The starting design, a 79-residue minibinder, lay with its strands and a neighboring loop against a largely loop-built surface of its target, an MmcQ/YjbR family DNA-binding protein from unclassified Lachnospiraceae. All structures and binding effects described here were computed, not measured.

Target sequence: MDLREDVEKYIKKKYKASPEYLWKRYPDYAVFRHEDNRKWFAIIMDVDSDKLGLPGTERIDIIDVKIDDLMLRDILLQQKGFLPAYHMNKGSWITILLDGTVKVDEICNMIDASFLDTASKKKKDKFRQPKEWLVPANPKYYDIEHAFDETDEID

Starting design: GIYMNLDEEALEKLRKILKSKDIDIPLMLDLNVEEKDGKLYYELEVGWGDIDFTIGFYADNPKAKEAFELVKELKEKFY

Co-folded model of the target and the binder:
């Protein structure tokens, strides 16, 4: 199973975004950006495992996505397969392994969040998603988030 | 990553990367634009290995031309 291929197909189908290859020294690094404001919303890279602080030296695929919400990013970083952003700004981005550790549906949800977070105002209104879809399915964290949300969010 | 205004310190951070011999570390330059208070506002996000920062500035900042010139040079060197 090639998760990179699945993710690239998802991005192309849903967002009509094709990969751009910007670096001569890294011809397989793929940038995905909005056509209107040209903001980056995903970068797929193949990286040596040891560069990510992982055991071994095999190359693995990763995707960087933009998650500006500090609390959400801190929650995600506690989950397997989520790492501090590789090369991208760690205050805005997060790295997700494309080696099978994270299910493709979760990866796609993170891509959707990044696309929305980087989108123009008109696109934000079109692609709004409930905040609870971004929190991992962990009963402990879900109960805490639900208990402190005293208002229904209407988007 | 730290957020900074476009001033001489911000320019020096860009110049230090431009002078570096480590061209095998990919440089991530993401320039974002939005309208704030009727003016164009830029945010340049920089990622380079373990170094990351963001520079924010309006288009009329007196250092904006120099910042764009440095970004062009950085792209020519690293991309």
């Amino acid at each position: 199973m090639d998760l990179r291929e699945d993710v690239e197909k998802y991005i192309k189908k849903k967002y009509k975004a094709s990969p751009e290859y910007l670096w001569k020294r890294y011809p397989d690094y793929a940038v995905f950006r909005h056509e209107d404001n040209r903001k980056w919303f995903a970068i797929i890279m193949d990286v040596d495992s040891d560069k990510l602080g992982l055991p071994g030296t095999e190359r693995i695929d990763i995707i960087d996505v933009k998650i500006d919400d500090l609390m959400l990013r801190d929650i995600l970083l506690q989950q397997k397969g989520f790492l501090p952003a590789y090369h991208m700004n760690k205050g805005s981005w997060i790295t997700i392994l494309l080696d099978g550790t994270v299910k493709v549906d979760e990866i796609c949800n993170m891509i959707d969040a990044s696309f929305l977070d980087t989108a123009s105002k008109k696109k934000k209104d079109k692609f709004r998603q409930p905040k609870e879809w971004l929190v991992p399915a962990n009963p402990k964290y879900y109960d805490i988030e639900h208990a402190f949300d005293e208002t229904d969010e209407i988007d | 990553g730290i957020y900074m205004n476009l001033d001489e310190e911000a320019l020096e951070k860009l110049r230090k990367i431009l002078k570096s011999k480590d061209i095998d570390i990919p440089l991530m330059l993401d320039l974002n634009v939005e309208e704030k208070d009727g003016k164009l506002y830029y945010e340049l996000e920089v990622g380079w290995g373990d170094i990351d920062f963001t520079i924010g500035f309006y288009a009329d900042n007196p250092k904006a031309k120099e910042a764009f010139e440095l970004v062009k040079e950085l792209k020519e060197k690293f991309y």

The binder's loop from Ile23 to Leu27 ran along target Trp23, Arg25 and Tyr26. On its second strand, Met28 nestled among target Trp23, Trp40, His87 and Met88, while Glu45, on the third, paired with target Lys66 and hydrogen-bonded to Trp93. The fourth strand met target Asn89 and Lys90.

Round 1 tried D24P. The binder's loop residue Asp24 had a salt bridge to target Arg25 and a backbone hydrogen bond to Tyr26. Computed binding went down, and no reliable pose emerged. Proline has neither a charge nor a backbone NH, so both interactions may have suffered.

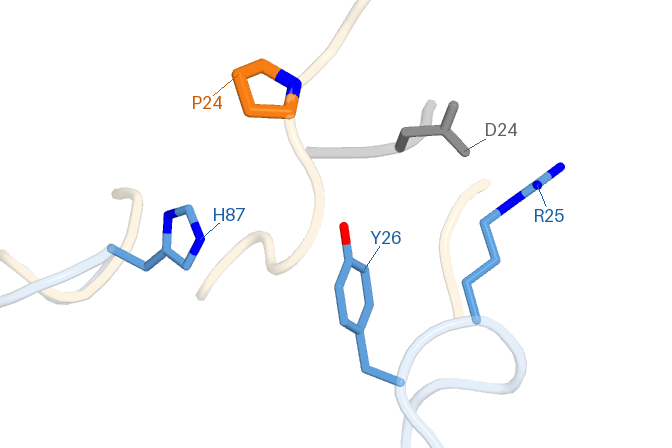
D24P overlaid on the earlier pose near target Arg25, Tyr26 and His87, with the old side chain gray, the new one orange and target residues blue. In every panel, a dashed line is a polar contact in that particular model; only those that persist from model to model count as bonds in the text.

Round 2 combined I23N and L27N in the same loop, where Ile23 rested on target Arg25 and the backbone of Leu27 bonded to target Trp23. The pair was predicted to be strongly deleterious, leaving the binder's placement uncertain. Losing two hydrophobic side chains may have loosened the loop.

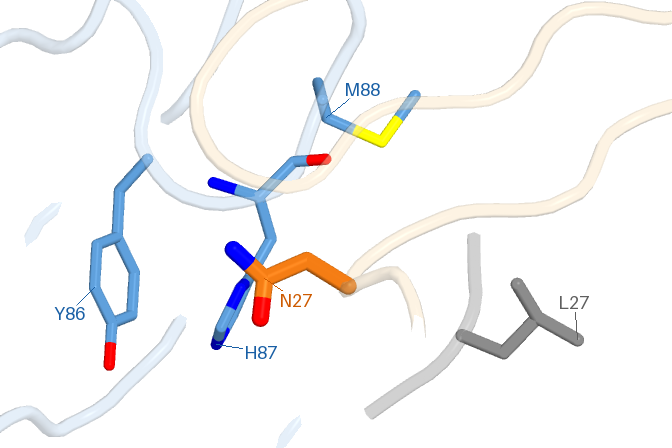
L27N overlaid on the earlier pose, with target Tyr86, His87 and Met88.

Round 3 brought N32Q, E34D and Y79Q. On the second strand, Asn32 touched target Lys39 and Glu34 had no lasting partner; the terminal Tyr79 lay against target Leu22 and Trp23, with a backbone bond to Lys24. The variant ranked higher and became the working design. Gln32 and Gln79 kept the packing, though the Lys24 bond went, and Asp34 paired with target Lys39. The binder shifted, gaining a backbone bond from Val33 to target Asn37 and losing one from Asp52 to target Lys90. Better engagement of the second strand may explain the gain, but no single mutation can be credited.

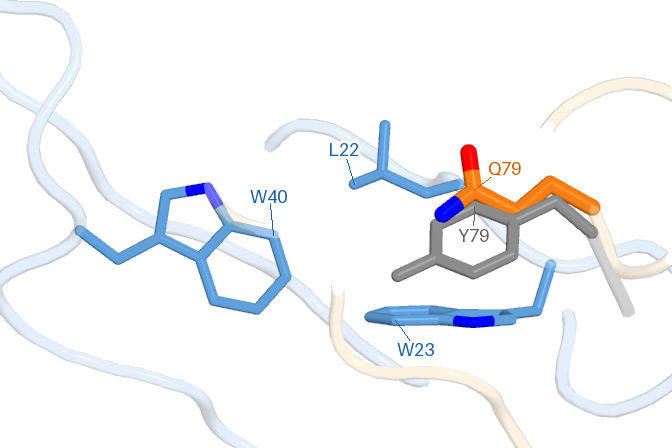
Y79Q with target Leu22, Trp23 and Trp40.

In round 4 the mutations were P26I, L27A and L31F. Binder Pro26 sat against target Tyr26, Tyr29 and His87, Leu27 bonded to target Trp23, and Leu31 grazed target Arg38. Computed binding fell sharply, with no dependable complex. Proline may both shape the loop and suit the surrounding rings, although the other changes could have contributed.

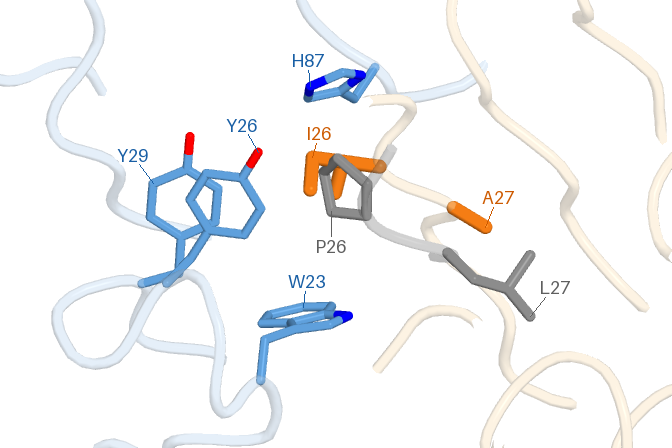
P26I and L27A with target Trp23, Tyr26, Tyr29 and His87.

Round 5 altered the same two loop residues and the second strand with P26R, L27M and D30L. Asp30 had been lying against target Trp40, hydrogen-bonding to its side chain and backbone. The set was computed to be highly unfavorable and could not be placed reliably. Leucine cannot make those bonds, and arginine may fit poorly in the proline's place.

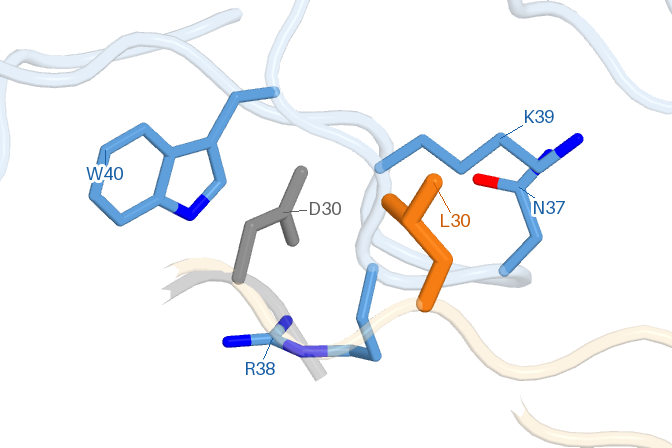
D30L overlaid on the earlier pose, with target Asn37, Arg38, Lys39 and Trp40.

Round 6 tested D30E, Q32G and Q79E, changing the binder's contacts with target Trp40, Lys39 and the Leu22–Trp23 pair, respectively. It ranked far lower, without a trustworthy pose. Glutamate's extra length might misplace the carboxylate at Trp40, but the three effects were not separated.

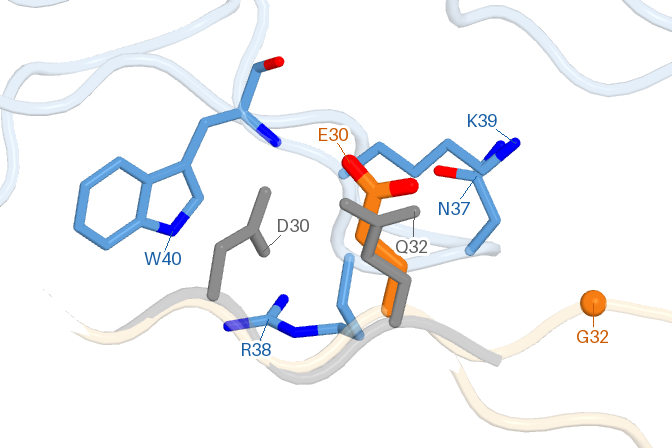
D30E and Q32G overlaid on the earlier pose, with target Asn37, Arg38, Lys39 and Trp40.

G47V, W48Y and Q79R followed in round 7. Gly47 and Trp48, on the third strand, only brushed target His87, while Gln79 rested on target Leu22 and Trp23. Computed binding dropped steeply and the docking became uncertain. Valine may have crowded the strand, or arginine may have been unwelcome near target Lys24.

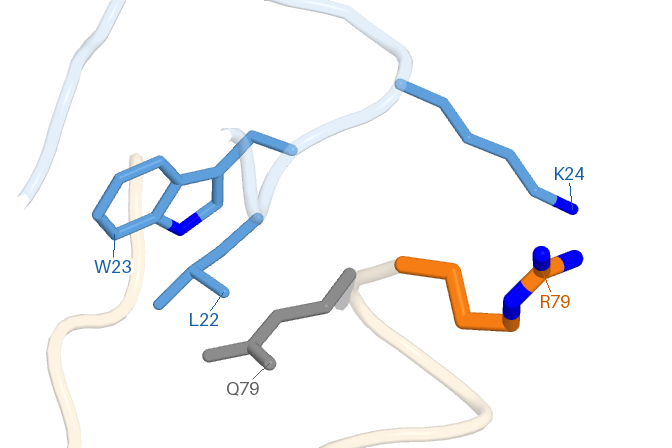
Q79R overlaid on the earlier pose, with target Leu22, Trp23 and Lys24.

Round 8 made the single mutation G49Q, between the third and fourth strands, where the glycine lightly touched target His87. This was predicted to be very deleterious. Gln49 found no consistent partner. So slight a lost contact hardly explains the result; perhaps the turn needs a backbone geometry that glycine adopts most easily.

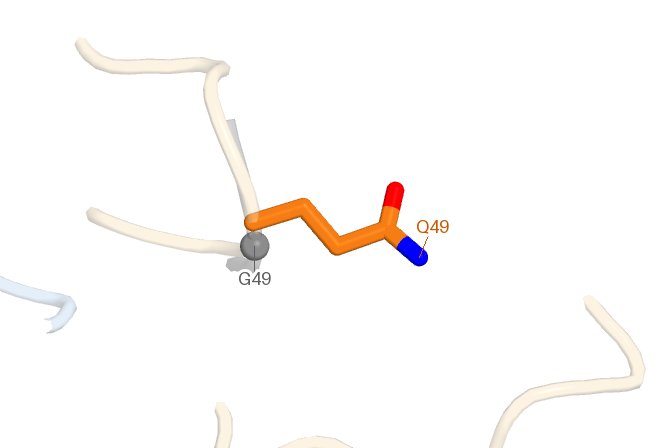
G49Q, with no target residue near enough to be drawn.

Round 9 paired S20E, at a loop position without regular target contact, with G47A, beside target His87. Computed binding went up, and both mutations joined the working design. Glu20 still had no partner, while Ala47 brushed target His87, Met88 and Asn89. The Asp34 salt bridge to target Lys39 and the Glu45 bond to target Trp93 disappeared. The contacts do not readily explain the gain, though alanine might steady the strand or fill a small gap.

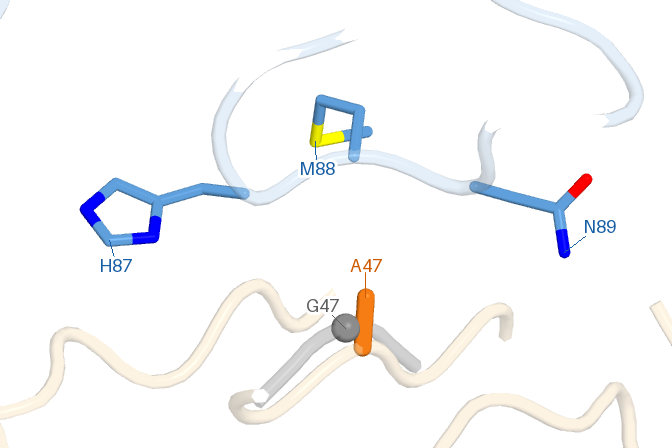
G47A with target His87, Met88 and Asn89.

Round 10 introduced Q32G, K72E and Q79F. Gln32 leaned on target Lys39, Lys72 in the second helix had no persistent contact, and Gln79 met target Leu22 and Trp23. The combination ranked much lower and yielded no credible pose. The earlier contacts did not reveal which change was responsible.

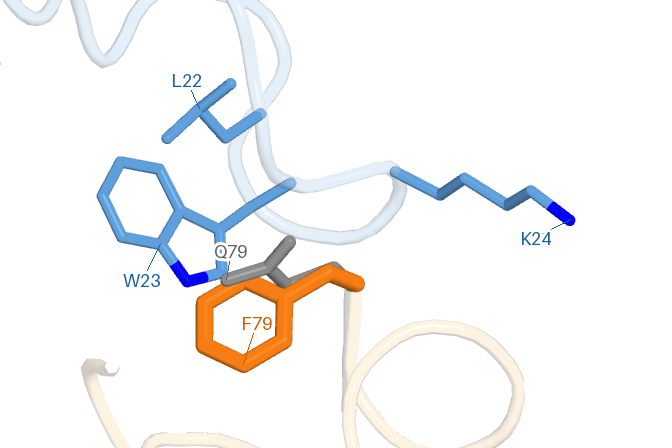
Q79F overlaid on the earlier pose, with target Leu22, Trp23 and Lys24.

In round 11, D24F replaced the partner of target Arg25, and F78N replaced a helix residue that skimmed target Trp23. The pair was computed to be strongly unfavorable, with the binder's position unresolved. As with proline at 24, the salt bridge was no longer possible, and losing Phe78 may also have weakened the binder's own packing.

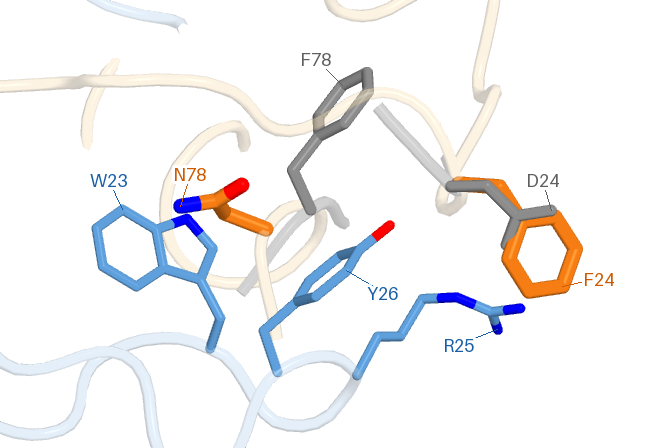
D24F and F78N overlaid on the earlier pose, with target Trp23, Arg25 and Tyr26.

Round 12 tested Q79V alone, at the terminal residue lying on target Leu22 and Trp23. Computed binding went far down, and no convincing complex formed. Tyrosine and glutamine had both reached this patch, so valine may be too short or branched too close to the backbone.

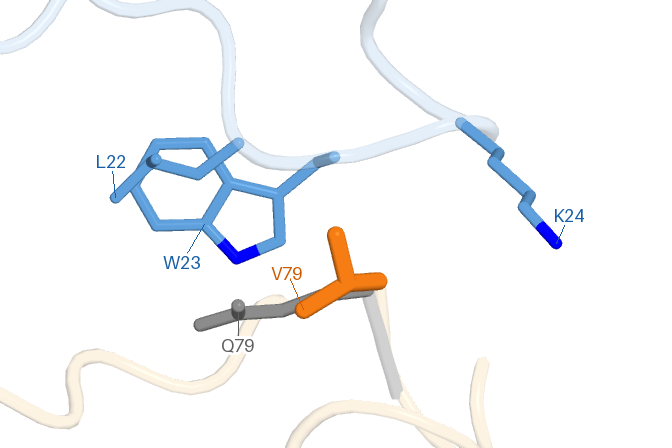
Q79V overlaid on the earlier pose, with target Leu22, Trp23 and Lys24.

Round 13 made L31I and A47P, at strand positions in light contact with target Arg38 and with His87, Met88 and Asn89, respectively. The prediction was strongly deleterious. Ile31 still grazed Arg38, and Pro47 pressed against His87 and Met88. Binder Met28 gained target Tyr29, but Asp24 lost target Arg25 and Gln79 lost target Leu22. Proline may have distorted the sheet, at a cost beyond its extra packing.

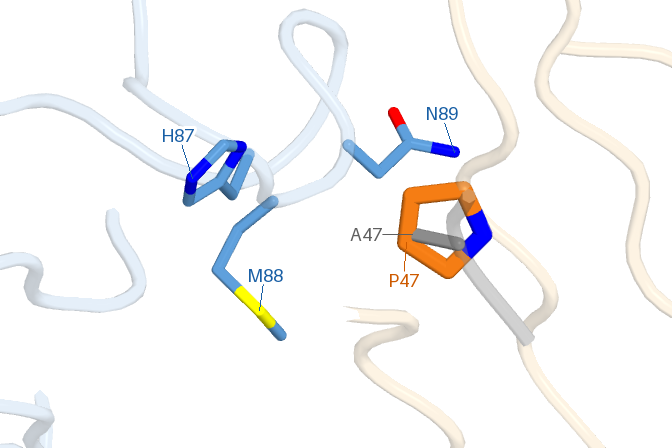
A47P with target His87, Met88 and Asn89.

Round 14 combined I23Q, M28Y and E45R. Ile23 rested on target Arg25, Met28 occupied the site among target Trp23, Trp40, His87 and Met88, and Glu45 paired with target Lys66. The variant ranked far lower and had no reliable placement. A rigid tyrosine may not fit where methionine can bend, and arginine would probably repel Lys66.

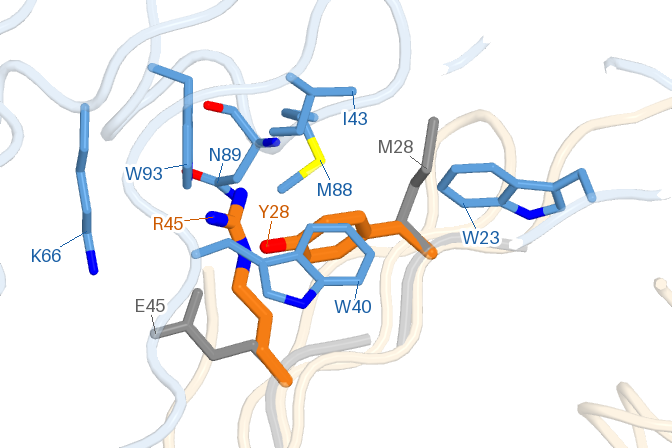
M28Y and E45R overlaid on the earlier pose, with target residues including Trp23, Trp40, Lys66, Met88 and Trp93.

D24Y and L31F made up round 15, affecting the salt bridge to target Arg25 and the glancing contact with target Arg38. Computed binding fell heavily, and the pose was again uncertain. Every replacement of Asp24 had removed its charge, a plausible common cause, though Phe31 could share the blame.

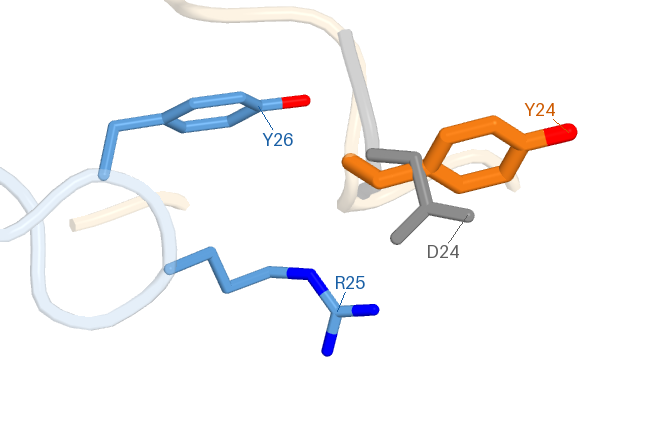
D24Y overlaid on the earlier pose, with target Arg25 and Tyr26.

Round 16 tried P26F and A47F. Pro26 by then lay against target Trp23, Tyr26 and His87, and Ala47 was near target His87, Met88 and Asn89. The pair was computed to be very unfavorable. The binder docked differently, with Phe26 among target Trp23, Trp40, Met45, His87 and Met88, and Phe47 on target Trp23 and Tyr26. The rings were probably too large for the previous arrangement.

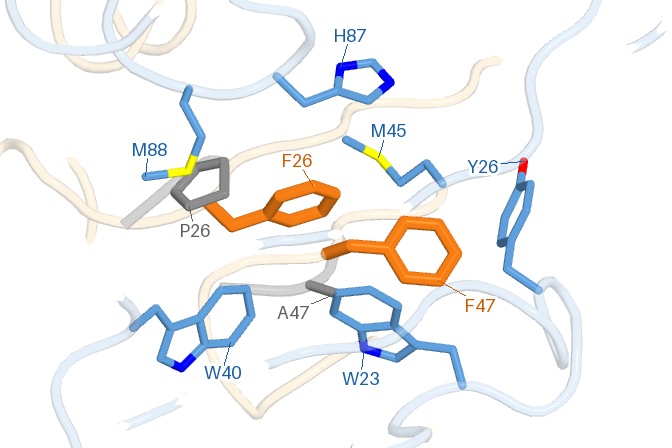
P26F and A47F, with the old binder overlaid on the new pose, among target Trp23, Tyr26, Trp40, Met45, His87 and Met88.

Round 17 changed the second strand with D30P and Q32E. Both old residues touched target Lys39, and Asp30 also hydrogen-bonded to target Trp40. The result ranked much lower. Pro30 touched Trp40 without bonding to it, while Glu32 stayed on Lys39 and paired with target Lys66. Binder Asp34 and Glu45 regained their links to target Lys39 and Trp93, and Ala47 settled on target Met88. These gains apparently could not offset the lost Trp40 bonds or a proline within the strand.

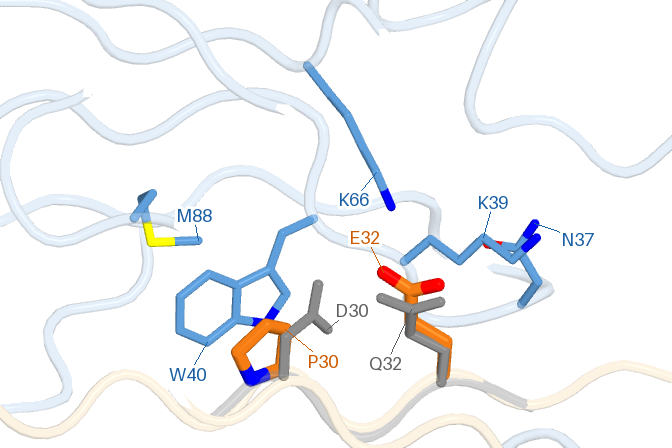
Q32E and D30P, with the old binder overlaid on the new pose, near target Asn37, Lys39, Trp40, Lys66 and Met88.

Round 18 tested Q32G alone, removing a side chain that leaned on target Lys39. It was predicted to be beneficial and was kept. Gly32 only skimmed target Asn37 and Lys39, and the binder shifted. Asp34 met target Ser120 and bonded to the backbone of Lys121, Ala47 packed against target Met88, and Val33 lost its packing on target Asn37 but kept the backbone bond. Removing bulk probably let the strand reseat, which suggests that the accompanying mutations caused the losses in rounds 6 and 10.

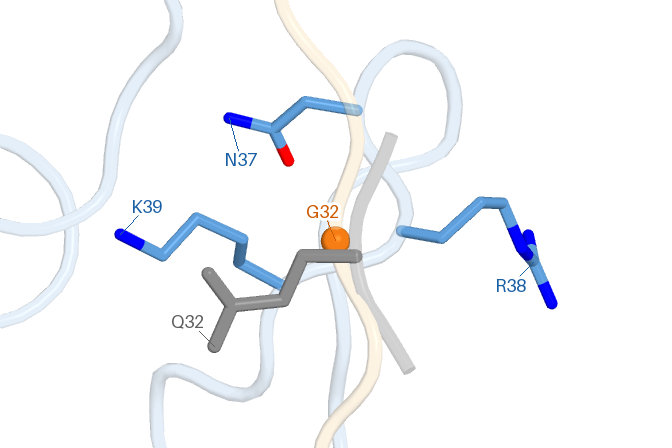
Q32G with target Asn37, Arg38 and Lys39.

That variant, carrying S20E, N32G, E34D, G47A and Y79Q, was the best overall. It ranked far above the start and had a confidently predicted interface.

Final design: GIYMNLDEEALEKLRKILKEKDIDIPLMLDLGVDEKDGKLYYELEVAWGDIDFTIGFYADNPKAKEAFELVKELKEKFQ

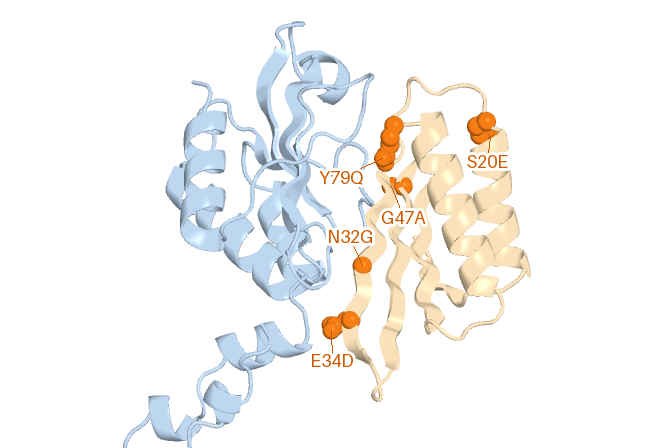
The final complex, with the target pale blue, the binder pale orange and side chains that differ from the start as orange spheres.

For this target, the predictions favor a binder that fills the aromatic patch around target Trp23, Tyr26, Trp40 and His87 with compact or flexible nonpolar side chains, here Pro26 and Met28, while the backbone of Leu27 bonds to Trp23. Around that patch they favor acidic binder residues: Asp24 for target Arg25, Asp30 for Trp40, Asp34 for the Lys121 backbone, Glu43 for Lys39, and Glu45 for Lys66 and Trp93. Small residues suited binder positions 32, 47 and 49, and glutamine at 79 reached target Leu22 and Trp23. Binder Val33 and Asp52 completed the interface at target Asn37 and Asn89.

The clearest things to avoid, each computed to be unfavorable alone, are proline at binder position 24, glutamine at 49 and valine at 79. Combined mutations also argue, less directly, against prolines within the strands, large rings at 24, 26, 28 or 47, and a positive charge facing target Lys66.